# Shaping a minibinder against a CN hydrolase domain

The surface covered by the binder is an exposed strand edge, a neighbouring patch of largely nonpolar side chains and a rim of loops and charged residues. It belongs to a CN hydrolase domain-containing protein from Chlamydomonadales, and the sequence used here may be just one domain of that protein. All structures and effects on binding come from a model's predictions, and none has been measured.

Target: MPGQVILYPTAIGTEPHDPTIDSYPHWCRVQQGHAAANMVPVVASNRVGKETFSKSSITFYGGSFVCGPDGAIVSQVGASKIQHGNPDPCPKQAEGFCLGKFDLDDCARKRLAWGCFRDRRPDLYQPLLRL

Starting binder: GSLEERFEELLEEMEEELEEELEDMDPSTVVIDIMAVADPDNGVQQLIRIYDPDGEVVEVLVDYYDPLDDD

Predicted complex (target, then binder):
């Protein structure tokens, strides 16, 4: 697996044609899934602020975050709280910061252990190895 | 003000927390921060920084556009 940290810079916000659409929670799940699937920390940055065009506007969701190799959110811009590694679904859409600290060798050990556990799936090989 | 002033203000706000995370780093540890600003005039929105225990810092500036640049 190349890289030890993945960066996802984004600029997602409100949909001018349908302001009831809120894609931020889905975006969070996608980025958390990338972290879990690759077992690497993910840095997901998202633009803040509002841009106005002639007859419409976009309010960017903000809510940048850092999550660990298991997909759990460690820190999130604008969050009131993070529970059980889940993001605040409605972070404050403002300027801010977040921090994360990771032991990259520990992440690598977990990736190798996961690969060894996957390779030791006797249920996949039982007709050949155990039955 | 300027973009640098905005990031410096955020740095000051997180300084104590950042110093705590940088203490006692194991050789395999990194600290990552994201600073997000809303500065549409300069087009620069976020700064991502990665600190390693050797004191090296990688900075990634996420810039969606620069309104001072033509087309």
């Amino acid at each position: 697996m190349p890289g030890q940290v993945i960066l996802y810079p984004t600029a997602i916000g409100t949909e001018p044609h349908d302001p009831t659409i809120d894609s931020y929670p889905h975006w969070c799940r996608v980025q958390q899934g990338h972290a879990a699937a690759n077992m690497v920390p993910v840095v997901a940055s998202n633009r803040v602020g509002k841009e106005t065009f002639s007859k419409s506007s976009i309010t960017f969701y903000g809510g940048s975050f850092v999550c660990g190799p298991d997909g759990a959110i460690v820190s999130q811009v604008g969050a009131s709280k993070i529970q059980h590694g889940n993001p605040d679904p409605c972070p404050k859409q403002a300027e801010g910061f977040c921090l994360g600290k990771f032991d990259l060798d520990d992440c690598a050990r977990k990736r190798l252990a996961w690969g060894c556990f996957r390779d030791r799936r006797p249920d996949l090989y039982q007709p050949l190895l155990r039955l | 003000g300027s973009l640098e002033e905005r990031f410096e203000e955020l740095l000051e706000e997180m300084e104590e927390e950042l110093e705590e995370e940088l203490e006692d780093m194991d050789p395999s540890t990194v600290v990552i921060d994201i600073m997000a600003v809303a500065d549409p005039d300069n087009g620069v929105q976020q700064l991502i920084r990665i600190y390693d225990p050797d004191g090296e810092v990688v900075e990634v500036l996420v810039d969606y556009y620069d309104p001072l640049d033509d087309d």

The binder has 71 residues. Its first strand pairs with the target's backbone from G96 to F102, and the preceding loop extends the pairing to target L104. Binder I32 and I34 reach into the patch around target V43, while the binder's first helix lies across target F97 and L99. The starting design is the first running best, and each mutant is made from the running best and compared with it.

## 1. L18D

L18D is a far poorer predicted binder. Binder L18, in the first helix, only grazes target L99, and the model cannot place the mutant reliably enough to give new contacts. So light a touch hardly explains the loss. The leucine may help hold the helix against the binder's own sheet, a greasy setting in which a charge would be costly.

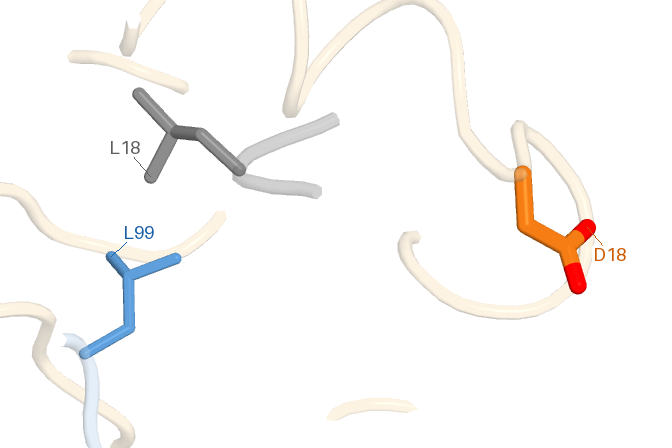
L18D near target L99, with the mutant laid onto the earlier design's pose, the old side chain gray, the new one orange and the target blue. The close-ups each come from a single predicted structure, whose polar contacts are dashed; a bond that most other predictions lack is treated as absent in the text.

## 2. E23Q and I34N

With E23Q and I34N, the ranking is essentially unchanged. Binder loop residue 23 goes from brushing target K101 to a hydrogen bond with it involving backbone. In the first strand, I34 lies against target V43, S45, S64, F65, V66 and C98. N34 retains V43 and C98, including the backbone pairing with C98, and hydrogen-bonds to the main chain of target A44 and F65. These bonds may make up for the lost packing, although a contribution from E23Q cannot be separated out. Neither replacement is kept.

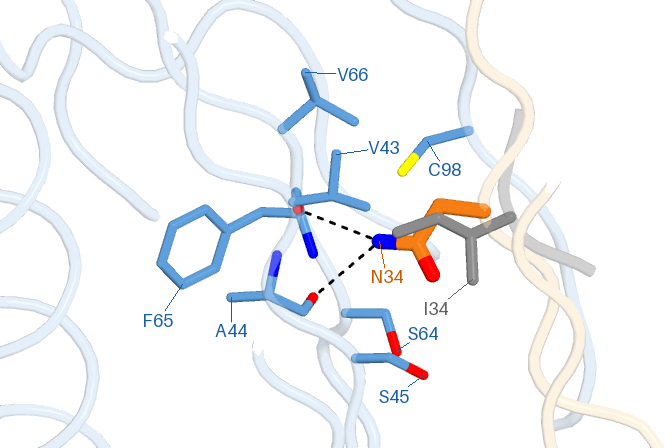
I34N among target V43, A44, S45, S64, F65, V66 and C98.

## 3. E13M

The mutant E13M ranks level with the running best. The binder's helical glutamate skims target F97, whereas methionine settles against it. A flexible, nonpolar side chain is a natural partner for an aromatic ring, but the added contact brings no evident gain and is not carried forward.

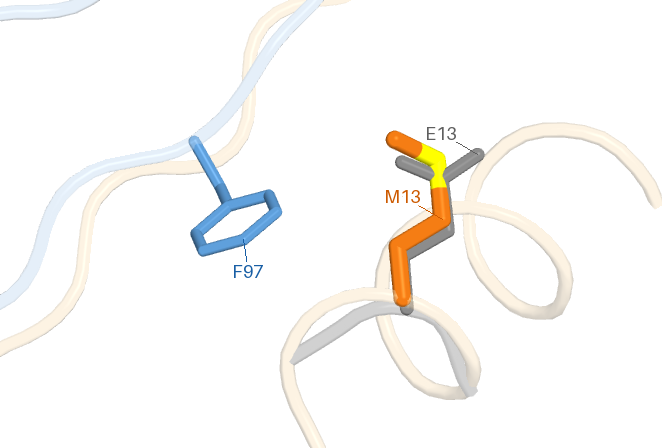
E13M beside target F97.

## 4. D26K and V60A

Combining D26K and V60A leaves the binder about as likely to bind, by the model. Binder loop residue D26 sits close to the like charge of target D103. Lysine removes that clash of charges but makes only slight contact. In the third strand, shortening V60 gives up a faint touch on target L7. Either both effects are small or they cancel, and the starting design stays.

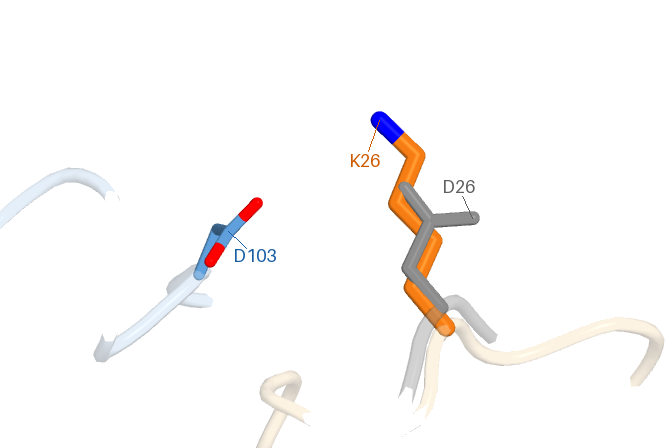
D26K near target D103.

## 5. V30T

V30T ranks far lower. Binder V30, in the first strand, pairs its backbone with target F102 and rests its side chain on target L104. The mutant has no dependable predicted placement. Threonine is close to valine in shape but swaps a methyl for a hydroxyl, which suggests that this spot tolerates polarity poorly.

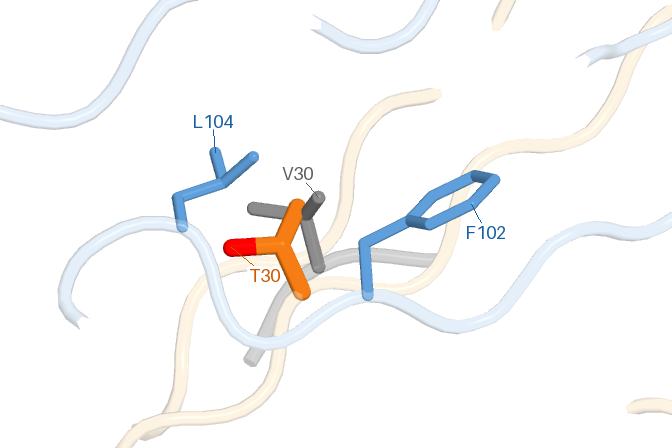
V30T with target F102 and L104.

## 6. V30W

By the model, V30W is much less likely to bind. Tryptophan preserves both the pairing with target F102 and the packing on L104. Nearby, however, binder S28 loses its backbone bond to target L104 and its contact with D105. The bulky ring probably displaces the loop. Taken with V30T, this points to a need for a side chain that is both compact and nonpolar, and valine remains.

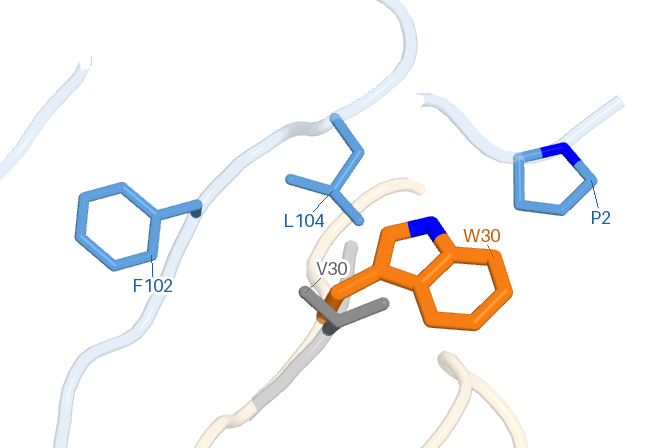
V30W among target P2, F102 and L104.

## 7. S28P

S28P gives a much poorer predicted binder. In the loop leading into the binder's first strand, S28 hydrogen-bonds to target D103, pairs its backbone with L104 and touches D105. Proline lies against both aspartates but makes neither hydrogen bond, and binder E21 and V31 lose their packing on target K101. Its ring restricts the backbone and leaves no amide hydrogen, so it plausibly disrupts this end of the pairing.

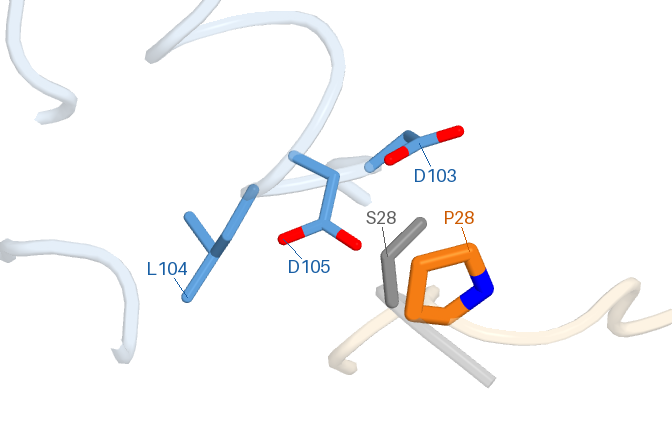
S28P alongside target D103, L104 and D105.

## 8. Y65E

The ranking holds roughly steady with Y65E. Neither tyrosine nor glutamate at this binder loop position has a lasting contact with the target, which probably explains why so large a chemical change matters so little. The running best keeps its tyrosine.

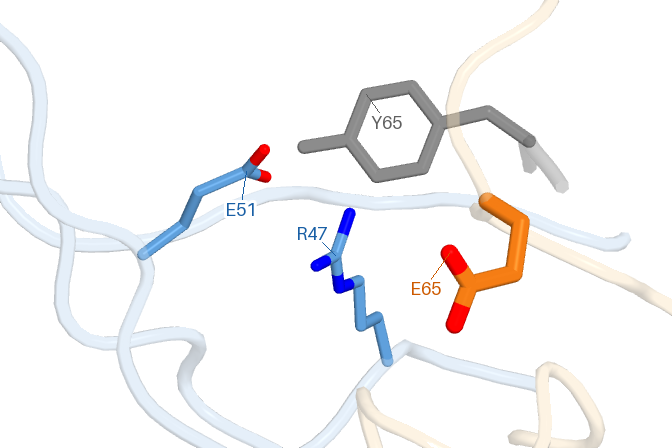
Y65E with target R47 and E51.

## 9. M35A

M35A is neither a better nor a poorer predicted binder. Although it lies in the binder's pairing strand, residue 35 only brushes target G96 and F97, whether it is methionine or alanine. The long side chain appears dispensable, but removing it offers no advantage, so it stays.

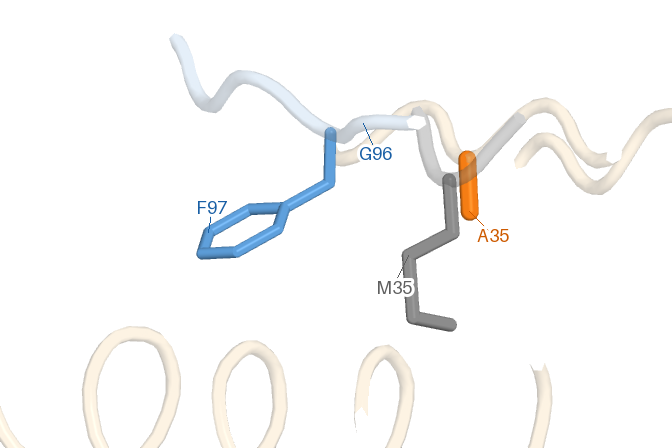
M35A beside target G96 and F97.

## 10. E20A and D33A

The mutant carrying E20A and D33A ranks higher. Binder position 20, in the helix, has no steady target contact before or after. In the first strand, D33 presses on target L99, while A33 only lightly touches C98 and L99. Elsewhere, binder I34 gains target V77, binder I48 gains target L7, and binder Q46 switches a hydrogen bond from target S45 to S64.

Removing a carboxylate from beside a leucine may spare the cost of stripping away its water. Because the replacements arrive together, neither can be given the credit. Both enter the running best.

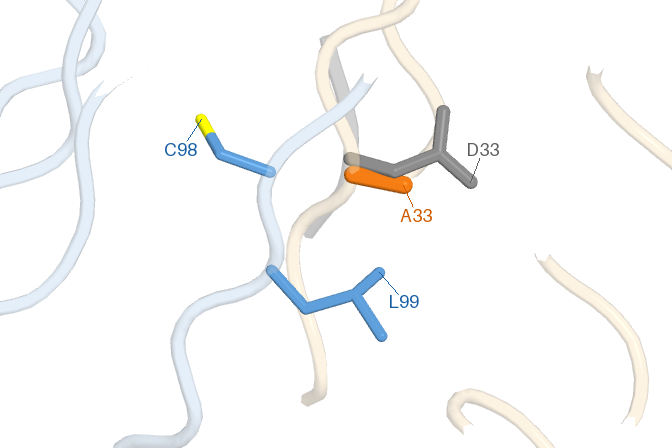
D33A next to target C98 and L99.

## 11. S28N and A38R

S28N with A38R ranks about the same as the new running best. Binder N28 keeps the backbone bond to target L104 and hydrogen-bonds to D105 in place of D103. In the loop after the first strand, binder R38 has the same backbone bond and packing with target E95 as alanine does, with no salt bridge despite the opposite charges. The interface changes little, and the pair is set aside.

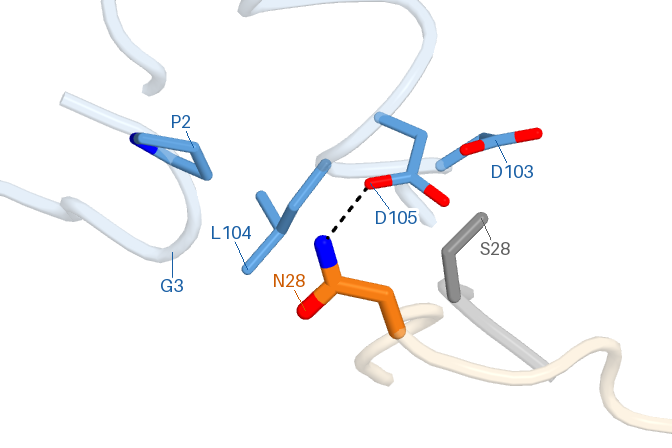
S28N among target P2, G3, D103, L104 and D105.

## 12. A36Q

By the model, A36Q makes binding no more or less likely. Binder A36 pairs its backbone with target G96. Glutamine maintains this, reaches target V77 and hydrogen-bonds to the backbone of target A94, while binder Q46 loses its bond to the backbone of target N46. There seems to be room for a longer side chain but no net benefit, and alanine is retained.

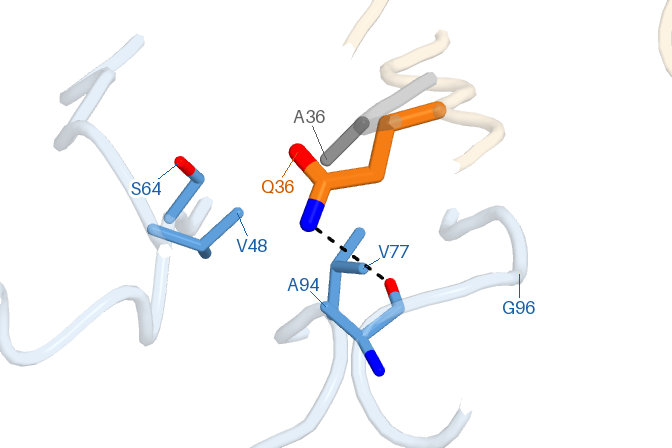
A36Q with target V48, S64, V77, A94 and G96.

## 13. S28G

S28G is a better predicted binder. Glycine gives up the binder serine's hydrogen bond to target D103 and its packing on D105, leaving only the backbone bond to L104. That bond is shared by serine, asparagine and glycine and is missing with proline, so it seems to matter more than any side chain here. Glycine's freedom may let the loop make it with less strain, though the contacts alone do not explain the gain. S28G joins E20A and D33A in the running best.

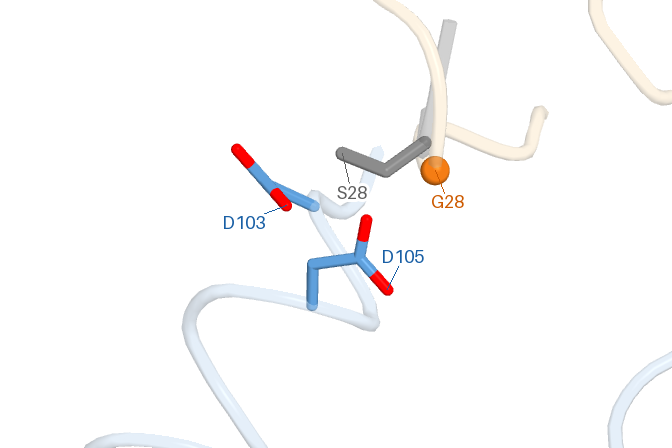
S28G near target D103 and D105.

## 14. V31A

With V31A, the design ranks lower. Binder V31, in the first strand, lies against target K101, whereas alanine only grazes G100 and K101. Binder M14 also loses target L99, and a new salt bridge from binder E21 to target K101 does not make up the difference. Valine probably helps both by covering the lysine's hydrocarbon stem and by favoring a strand conformation, so it stays.

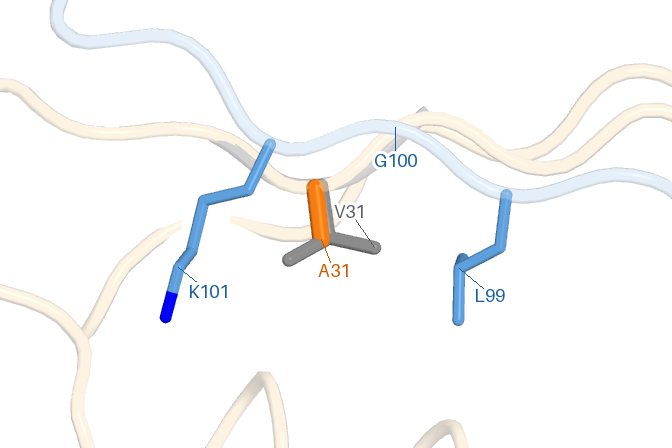
V31A with target L99, G100 and K101.

## 15. I34V and A36Q

Together, I34V and A36Q give a comparable predicted binder. Binder V34 keeps target V43, S64 and the backbone pairing with C98, and gains S45, but no longer packs against F65, V66 or C98. Binder Q36 still pairs with target G96. It also lies against target V48, G62 and V77, and hydrogen-bonds to S64 and to the backbone of G63, S64 and A94. Glutamine may be using space that the smaller valine frees, but the added contacts yield no gain and neither replacement is adopted.

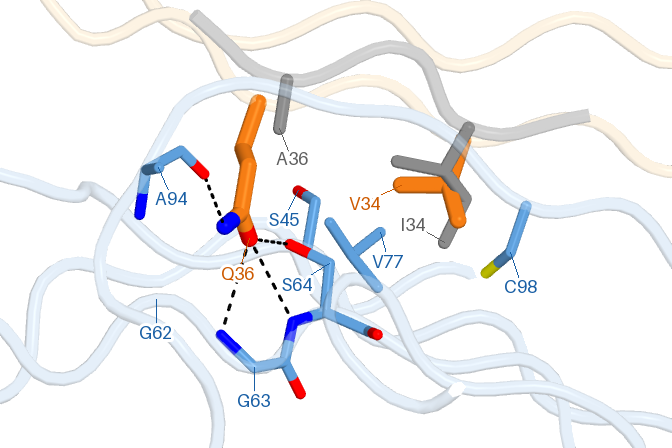
I34V and A36Q among target S45, G62, G63, S64, V77, A94 and C98.

## 16. E13A and A36Q

The combination of E13A and A36Q is less likely to bind, by the model. Binder residue 13 only skims target F97, before and after. Binder Q36 again touches target V77 and bonds to the backbones of A94 and G96, while binder Q46 again loses the backbone of target N46. Since A36Q alone is neutral in an earlier background, suspicion falls on E13A or on the combination. Position 13 may prefer a long side chain such as glutamate or methionine, but E13A is not tested alone and the contacts offer no clear explanation.

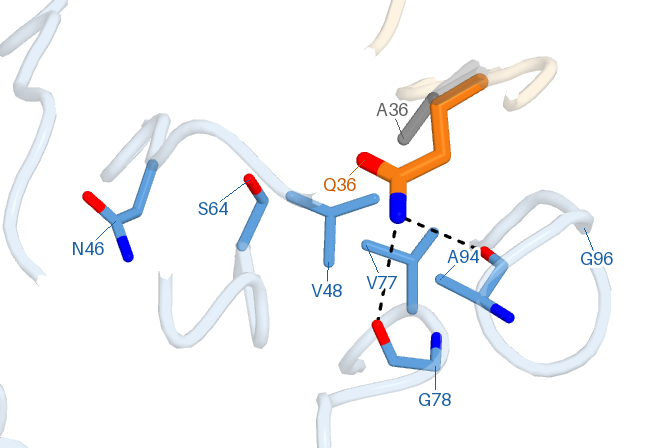
A36Q with target N46, V48, S64, V77, G78, A94 and G96.

## The resulting design

The best design overall is mutant 13, which carries E20A, S28G and D33A. It ranks higher than the starting binder, and the model is confident of its interface.

Final binder: GSLEERFEELLEEMEEELEAELEDMDPGTVVIAIMAVADPDNGVQQLIRIYDPDGEVVEVLVDYYDPLDDD

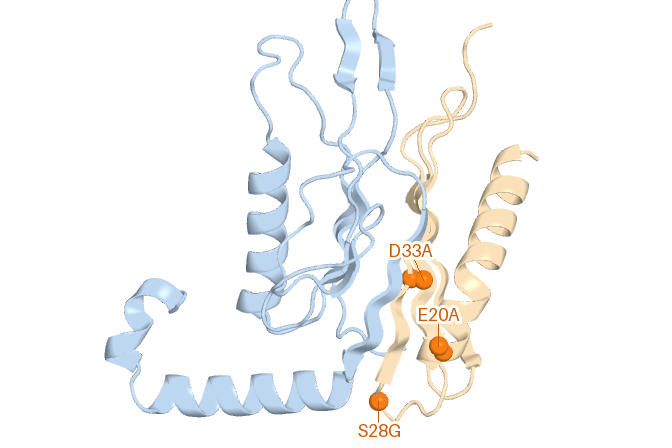
The whole final complex, with the target pale blue, the binder pale orange and the side chains that differ from the start as orange spheres.

## What this target wants from a binder

The predictions favor continuous backbone pairing, with binder positions 28, 30, 32, 34 and 36 facing target L104, F102, G100, C98 and G96. Glycine does best among the residues tried at 28. Position 30 calls for a compact, nonpolar side chain against target L104, and valine suits 31 better than alanine does, lying across target K101.

Binder I32, I34 and I48 cover the patch around target V43, though 34 also accepts valine or asparagine in the combinations tried. Nonpolar M14 and L18 in the binder's helix cover target L99, with M14 also reaching F97. Binder R6 forms a salt bridge with target E95, and binder Q46 and Y64 hydrogen-bond to the target's rim, but these three are untested. Alanines at binder 20 and 33 are favored as a pair.

The predictions argue most strongly against aspartate at binder position 18, proline at 28, and threonine or tryptophan at 30. They also disfavor trimming V31 and combining E13A with A36Q. Extra contacts at 13 or 36 bring no predicted gain in themselves.